The binder covers a largely hydrophobic patch on an acyl-CoA thioesterase from Cyanophyceae. The patch takes in a helical stretch with charged side chains, neighbouring strands bearing a valine and a tryptophan, and a loop with a leucine beside an asparagine.

The target sequence is: MTHPFQVSLSIQVKTYDTDYAGVVSNLVYLRWLEDLRLALLDAYFPLQGQLAQGYTPVLRRTEIDYRRPVRLFDPVIGRMWLPKISHMKWYISAEFEVEGSLVATAEQVGAFLDLNTWKPIPVPPDFARGFSSLKSE

The binder is a nanobody, and it starts as: QVQLQESGGGLVQAGGSLRLSCAASGSNVFLSNGGWYRQAPGKLRELVAAILFSGSTDYADSVKGRFTISRDNAKNTVYLQMNSLKAEDTAVYYCNARVIVGLLPGEYWGQGTQVTVSS

Predicted starting complex, target first:
Amino acid sequence: MTHPFQVSLSIQVKTYDTDYAGVVSNLVYLRWLEDLRLALLDAYFPLQGQLAQGYTPVLRRTEIDYRRPVRLFDPVIGRMWLPKISHMKWYISAEFEVEGSLVATAEQVGAFLDLNTWKPIPVPPDFARGFSSLKSE
Amino acid sequence: QVQLQESGGGLVQAGGSLRLSCAASGSNVFLSNGGWYRQAPGKLRELVAAILFSGSTDYADSVKGRFTISRDNAKNTVYLQMNSLKAEDTAVYYCNARVIVGLLPGEYWGQGTQVTVSS
């Protein structure tokens, strides 16, 4: 199944990602989501070009559902995509799997920020066109 | 967490110069807008100079032509070059910056640095 702006990463659990019991800390998932967002931007809407135009995406909300513990040496695969956009907001969904079993899901919501005015702007037209093009495929 | 680290204050004779620095520290930090404010004893805090992401600047009338605000994006640092200093410039100077960390926008203040101009 292919989603708009979909990316996938193989995630290596580091020893410093785990707690005293060898289980991945809940906060580590926020870093994994950041890695996925950067991969998504690199693939579909490079951040360098956005900064050159004086705006950047900003994150407003994260929701994570922790379904199963992840341990050191587990082969983690993360996937992220945009299920929808609105006039002012972007939405992303993410799934984390270990050996075919879903271990966590996440949803994030954000906007684009004008770096000079420090105010939200509508989703850039180039971003919206890229989304619409990939959704129709 | 983001911290603004100010430096460059001190005691200087009238007519002298100082350069204040304000560095935003932290991982994945991106400085957008920056500014300097000052507060003399018994007075309200006032804007001295501001610089936007675009590079546009604004200055208080009392410092125009003597002070220059600038930025180094590679170092996430804002500078205030203060020339032709006067006794009236004596104050605590505070850095203010709008910063993005991991796509989270925030506004931060430094602890303040004392500038004292002797006659």

Numbering runs sequentially along each chain, with no antibody scheme. Every structure and outcome here is a prediction, with no affinity measurement behind it.

At the outset, the binder's CDR1 and CDR2 loops gather around the target's L115 and N116, while CDR3 stretches from the target's W118 to its R37. Each round makes swaps in the best design so far, the incumbent, and is judged against it.

Round one makes I100V and V101A in CDR3, a pair expected to enhance affinity. The shorter V100 stays on the target's W118 but lets go of T56, which the binder's F30 now reaches. Position 101 has no lasting contact before or after. Trimming may let the loops settle better, though neither swap can take sole credit. Both enter the incumbent.

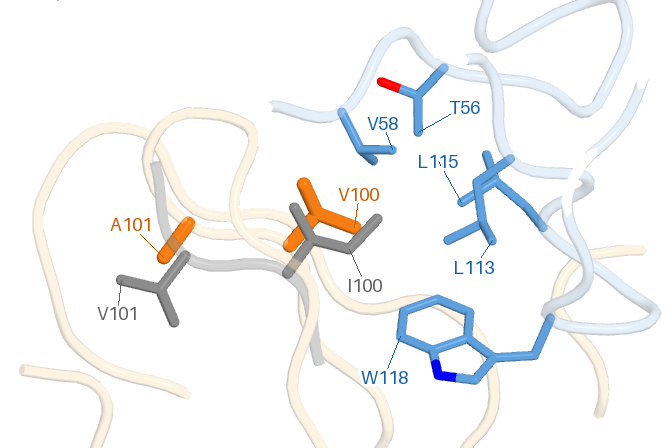
I100V and V101A near the target's T56 and W118, with old side chains gray, new ones orange and target residues blue. Dashes in these pictures mark polar contacts in a single prediction; the text counts only contacts that most of the models share.

Round two pairs F30S in CDR1 with L103I in CDR3, and is predicted to weaken binding greatly. F30 lies against the target's L51, T56 and L115, whereas serine only grazes L51. I103 keeps the backbone hydrogen bond to the target's L59 and trades L41 for R37, V58 and closer contact with L59. Losing a large ring from a greasy surface is the likelier cause. The incumbent stands.

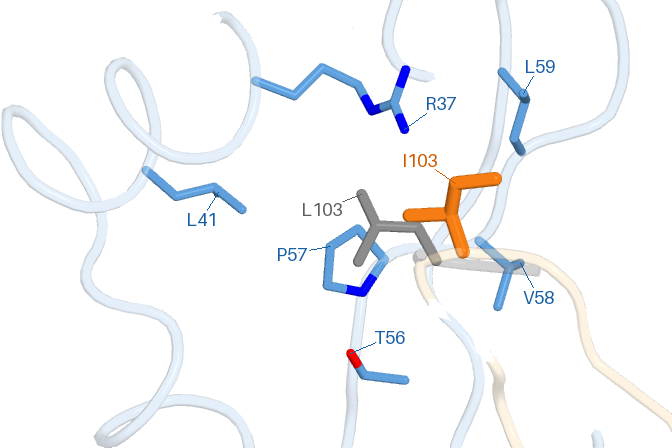
L103I among the target's R37, L41, P57, V58 and L59.

Round three, S32A in CDR1 with V99A in CDR3, is predicted to be helpful. S32 hydrogen-bonds to the backbone of the target's L115 and touches W118. Alanine gives up that bond and nestles against both residues, while position 99 still only brushes W118. A methyl group may suit this nonpolar spot better than a hydroxyl, which must shed water to bind. Both swaps carry forward.

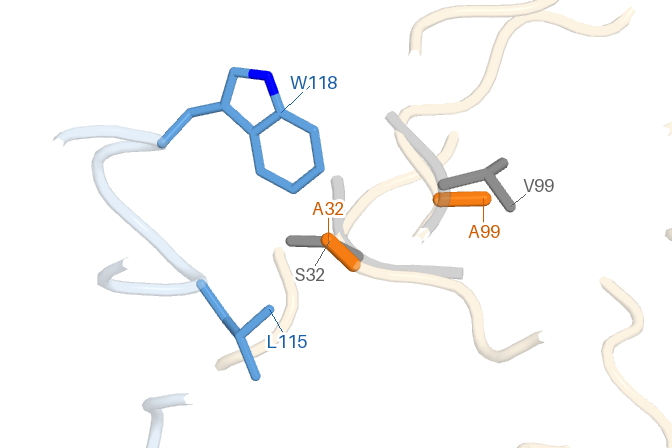
S32A and V99A beside the target's L115 and W118.

Round four brings G34A in CDR1 and L103F in CDR3, and the design is more likely to bind, by the model. In the incumbent, L103 touches the target's P57 and V58. Phenylalanine keeps P57 and the backbone bond to L59, leaves V58, and spreads across E34, R37, L38 and L41 on the helix. A ring can cover both leucines and the carbon stems of charged side chains, which plausibly outweighs a hydrogen bond lost between the binder's S54 and the target's N116. The binder's A34 makes no contact, but could help indirectly. Both swaps are kept.

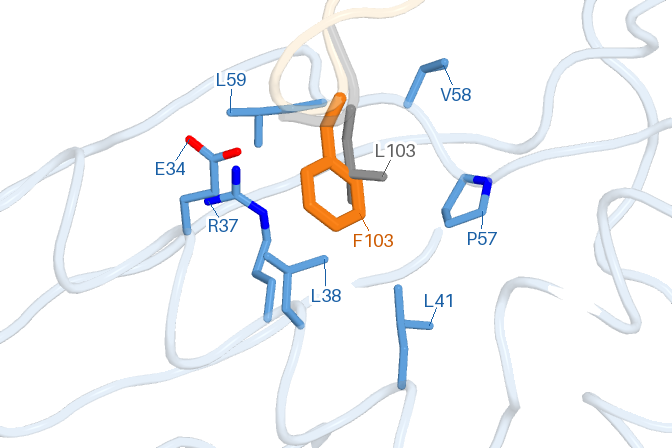
L103F with the target's E34, R37, L38, L41 and P57.

Round five tries F30G and A99L, which are expected to hurt. Glycine gives up the ring's hold on the target's L51, T56 and L115, and the larger L99 does no more than skim W118, as alanine does. The vacated hydrophobic surface probably explains the result, and the pair is dropped.

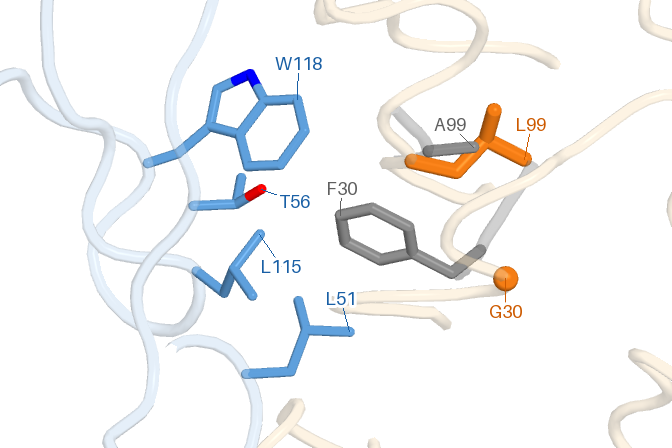
F30G and A99L with the target's L51, T56, L115 and W118.

Round six combines F53S in CDR2 with R98N in CDR3, and is predicted to be harmful. S53 retains contact with the target's L115 and a backbone hydrogen bond to N116, but cannot reach L51 or G54. N98 meets the target's W118 just as arginine does. The missing ring is the visible loss, although arginine's charge may also favor the tryptophan. Neither swap is kept.

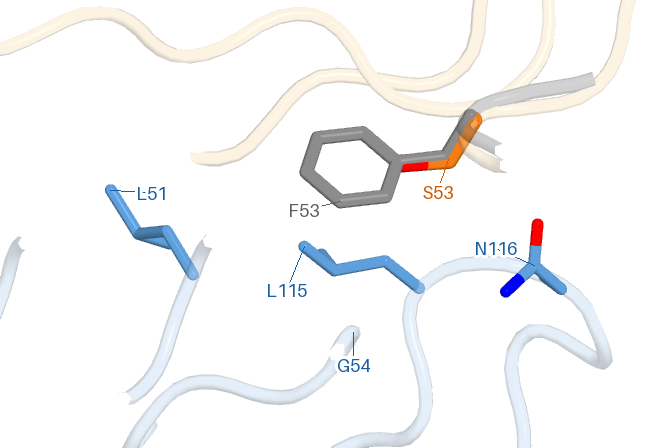
F53S near the target's L51, G54, L115 and N116.

In round seven, F30M and A32W are expected to reduce affinity. Methionine finds no stable footing on the target. W32 leans on the target's L51 and L115 and leaves W118, apparently taking over part of F30's territory. The binder's N33 and S54 gain hydrogen bonds, but its N28 loses the one to the target's E34. Moving the bulk along the loop seems a poor trade, and the incumbent remains.

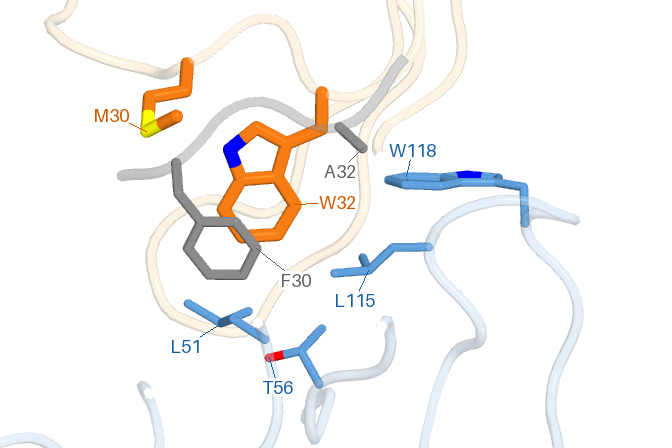
A32W and F30M around the target's L51, T56, L115 and W118.

Round eight makes G102P and P105V in CDR3, and the design is far less likely to bind, by the model. P102 touches the target's L38 and L47, where glycine only skirts E34 and R37. V105 keeps proline's partners, the target's V58, L113 and W118. Elsewhere contacts shuffle, and the binder's N28 again loses its bond to the target's E34. Since glycine permits backbone angles that proline forbids, a distorted loop is a reasonable suspect. Both swaps are discarded.

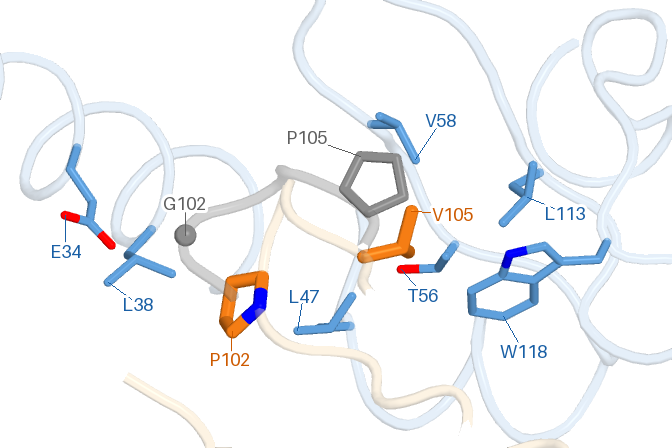
G102P and P105V with the target's L38, L47, V58, L113 and W118.

Round nine, G102S with F103Y, is predicted to be very harmful. S102 gains a hydrogen bond to the target's E34. Y103 leaves E34 and adds side contacts with V58 and L59, while the binder's L104 slips off L59. These contacts do not explain so large a drop. Burying tyrosine's hydroxyl may be costly, or the loop may need its glycine. The incumbent is unchanged.

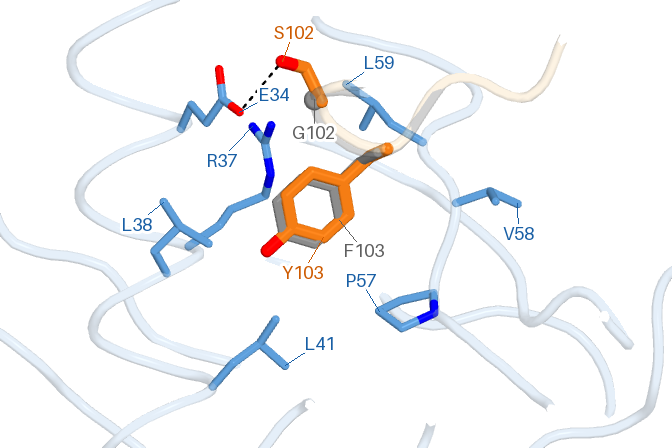
F103Y and G102S by the target's E34, R37, L38, L41 and L59.

Round ten introduces R98D and L104W in CDR3, predicted to weaken binding. D98 still touches the target's W118, and W104 still touches L59, so the contacts offer little explanation. A negative charge may suit the tryptophan's electron-rich face less than arginine does, and the extra bulk at 104 finds no new partner. The pair is set aside.

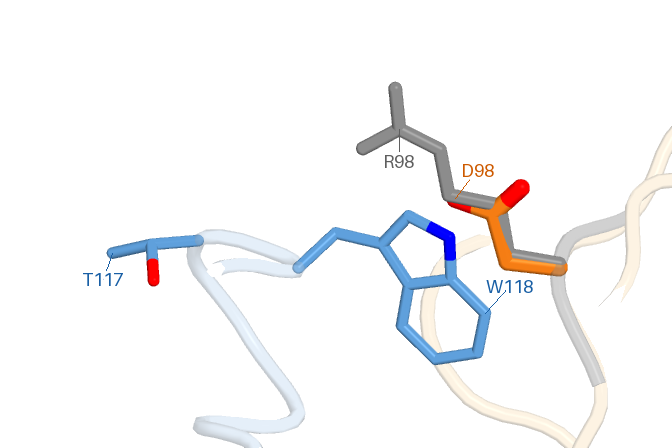
R98D next to the target's T117 and W118.

Round eleven makes S54G in CDR2 and L104I in CDR3, and is predicted to be harmless, with no real gain. The binder's position 54 bonds to the target's N116 through its backbone, which glycine can do too. Isoleucine, a close relative of leucine, preserves the contact with the target's L59. The incumbent keeps its place.

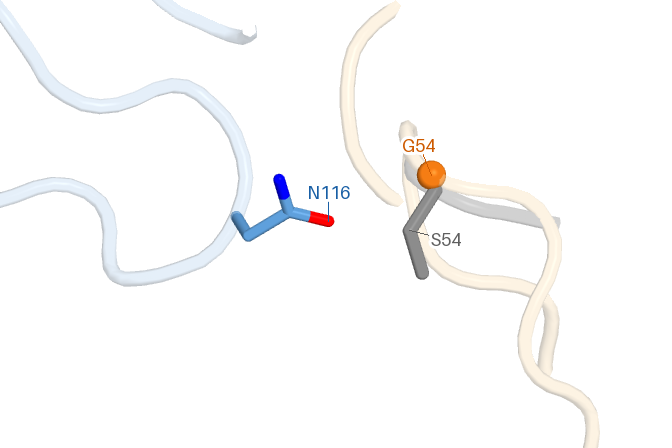
S54G beside the target's N116.

Round twelve puts L52E and F53P into CDR2, and is expected to reduce affinity sharply. Position 52 stays at the fringe of the target's N116. P53 touches L115 and N116, but loses the target's L51 and G54 along with the backbone hydrogen bond, a kind proline cannot donate. The binder's F30 also slides off the target's T56 and L115. Disruption seems to spread between loops, and neither swap survives.

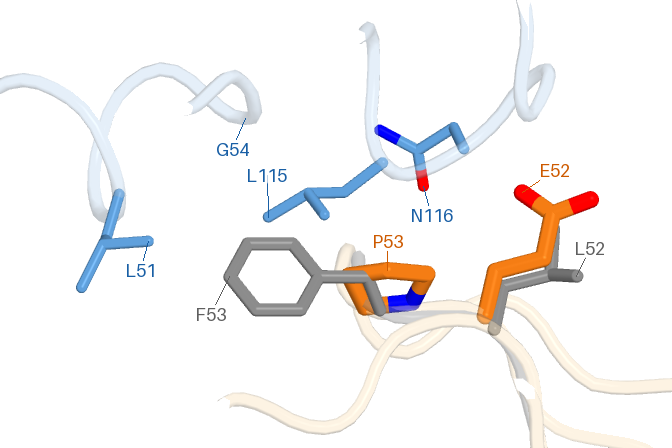
F53P and L52E near the target's L51, G54, L115 and N116.

With F103L and P105A in round thirteen, the design is less likely to bind, by the model. Leucine withdraws from the target's helix to P57 and V58, keeping the backbone bond to L59. A105 holds the target's W118 but no longer reaches V58 or L113. Both swaps uncover hydrophobic surface, so either could be responsible. Both are rejected.

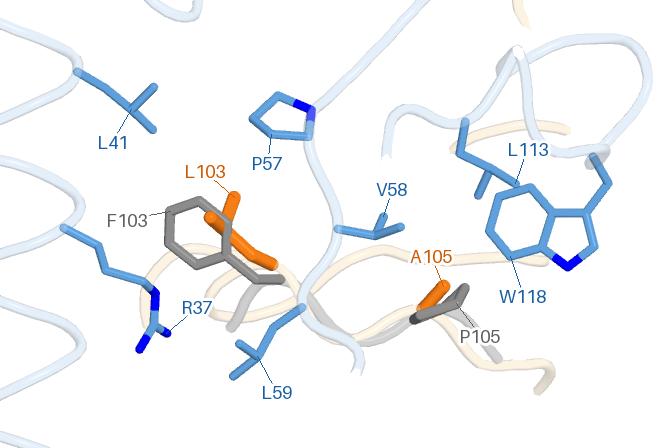
F103L and P105A with the target's R37, L41, V58, L113 and W118.

Round fourteen, N28W in CDR1 with F103W, is expected to hurt. W28 exchanges the hydrogen bond to the target's E34 for contact with L38 and L47. W103 reaches the target's W90 but leaves E34 and L38, and the binder's F30 shifts away from T56 and L115. The larger rings may crowd the interface out of position. The incumbent holds.

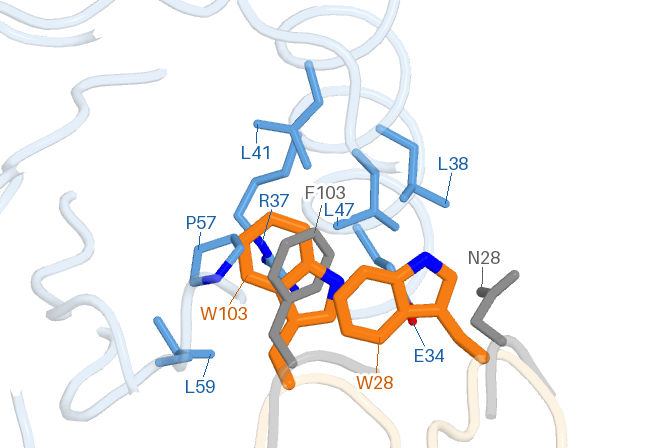
F103W and N28W among the target's E34, R37, L38, L41 and L47.

Round fifteen makes F30I and A32M, predicted to weaken binding severely. I30 keeps only the target's L51. M32 adds the target's L113, yet the binder's V100 loses W118 and its F53 loses the target's G54. Isoleucine appears unable to match the ring's reach, and methionine may nudge its neighbours aside. These swaps are dropped.

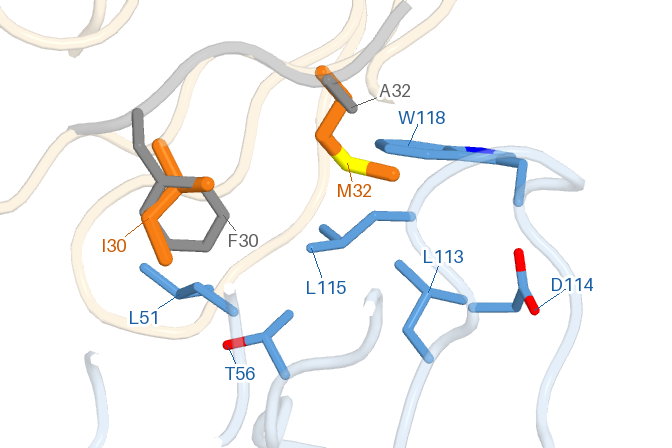
A32M and F30I with the target's L51, T56, L113, L115 and W118.

The best design overall is the incumbent from round four, carrying S32A, G34A, V99A, I100V, V101A and L103F. It is far more likely to bind than the start, by the model, and its interface is predicted with confidence.

Its sequence is: QVQLQESGGGLVQAGGSLRLSCAASGSNVFLANAGWYRQAPGKLRELVAAILFSGSTDYADSVKGRFTISRDNAKNTVYLQMNSLKAEDTAVYYCNARAVAGFLPGEYWGQGTQVTVSS

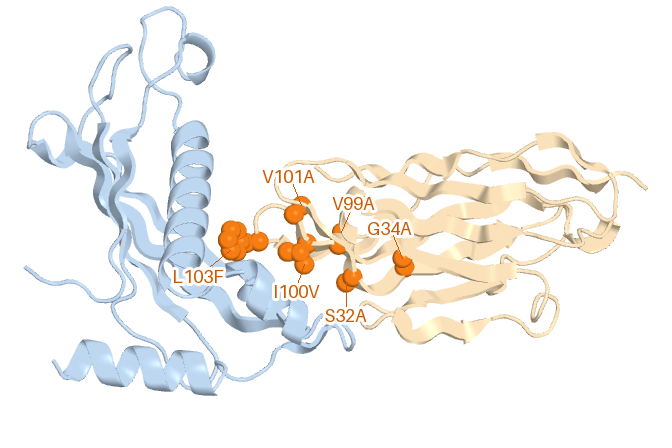
The final complex, target pale blue and binder pale orange, with side chains that differ from the start as orange spheres.

Since every swap came with a partner, the lessons for single positions are inferences. The predictions favor phenylalanines at binder positions 30, 53 and 103. F30 and F53 cover the target's L51 and L115, while F103 lies against the helix from E34 to L41. Every design replacing one of them fares worse, even with tyrosine or tryptophan at 103.

Around the target's W118, the predictions favor compact nonpolar side chains, the binder's A32, V100 and P105, with R98 alongside. They also favor keeping N28's hydrogen bond to the target's E34, the bonds from N33 and the backbones of 53 and 54 to the target's N116, and the backbone pairing of 103 with the target's L59. The binder seems to tolerate glycine at 54 and isoleucine at 104.

The modelled results argue against bulk at binder position 32, proline at 53, an acid at 98, and replacing G102. An added hydrogen bond or a bigger side chain is no assurance of better predicted binding on this surface.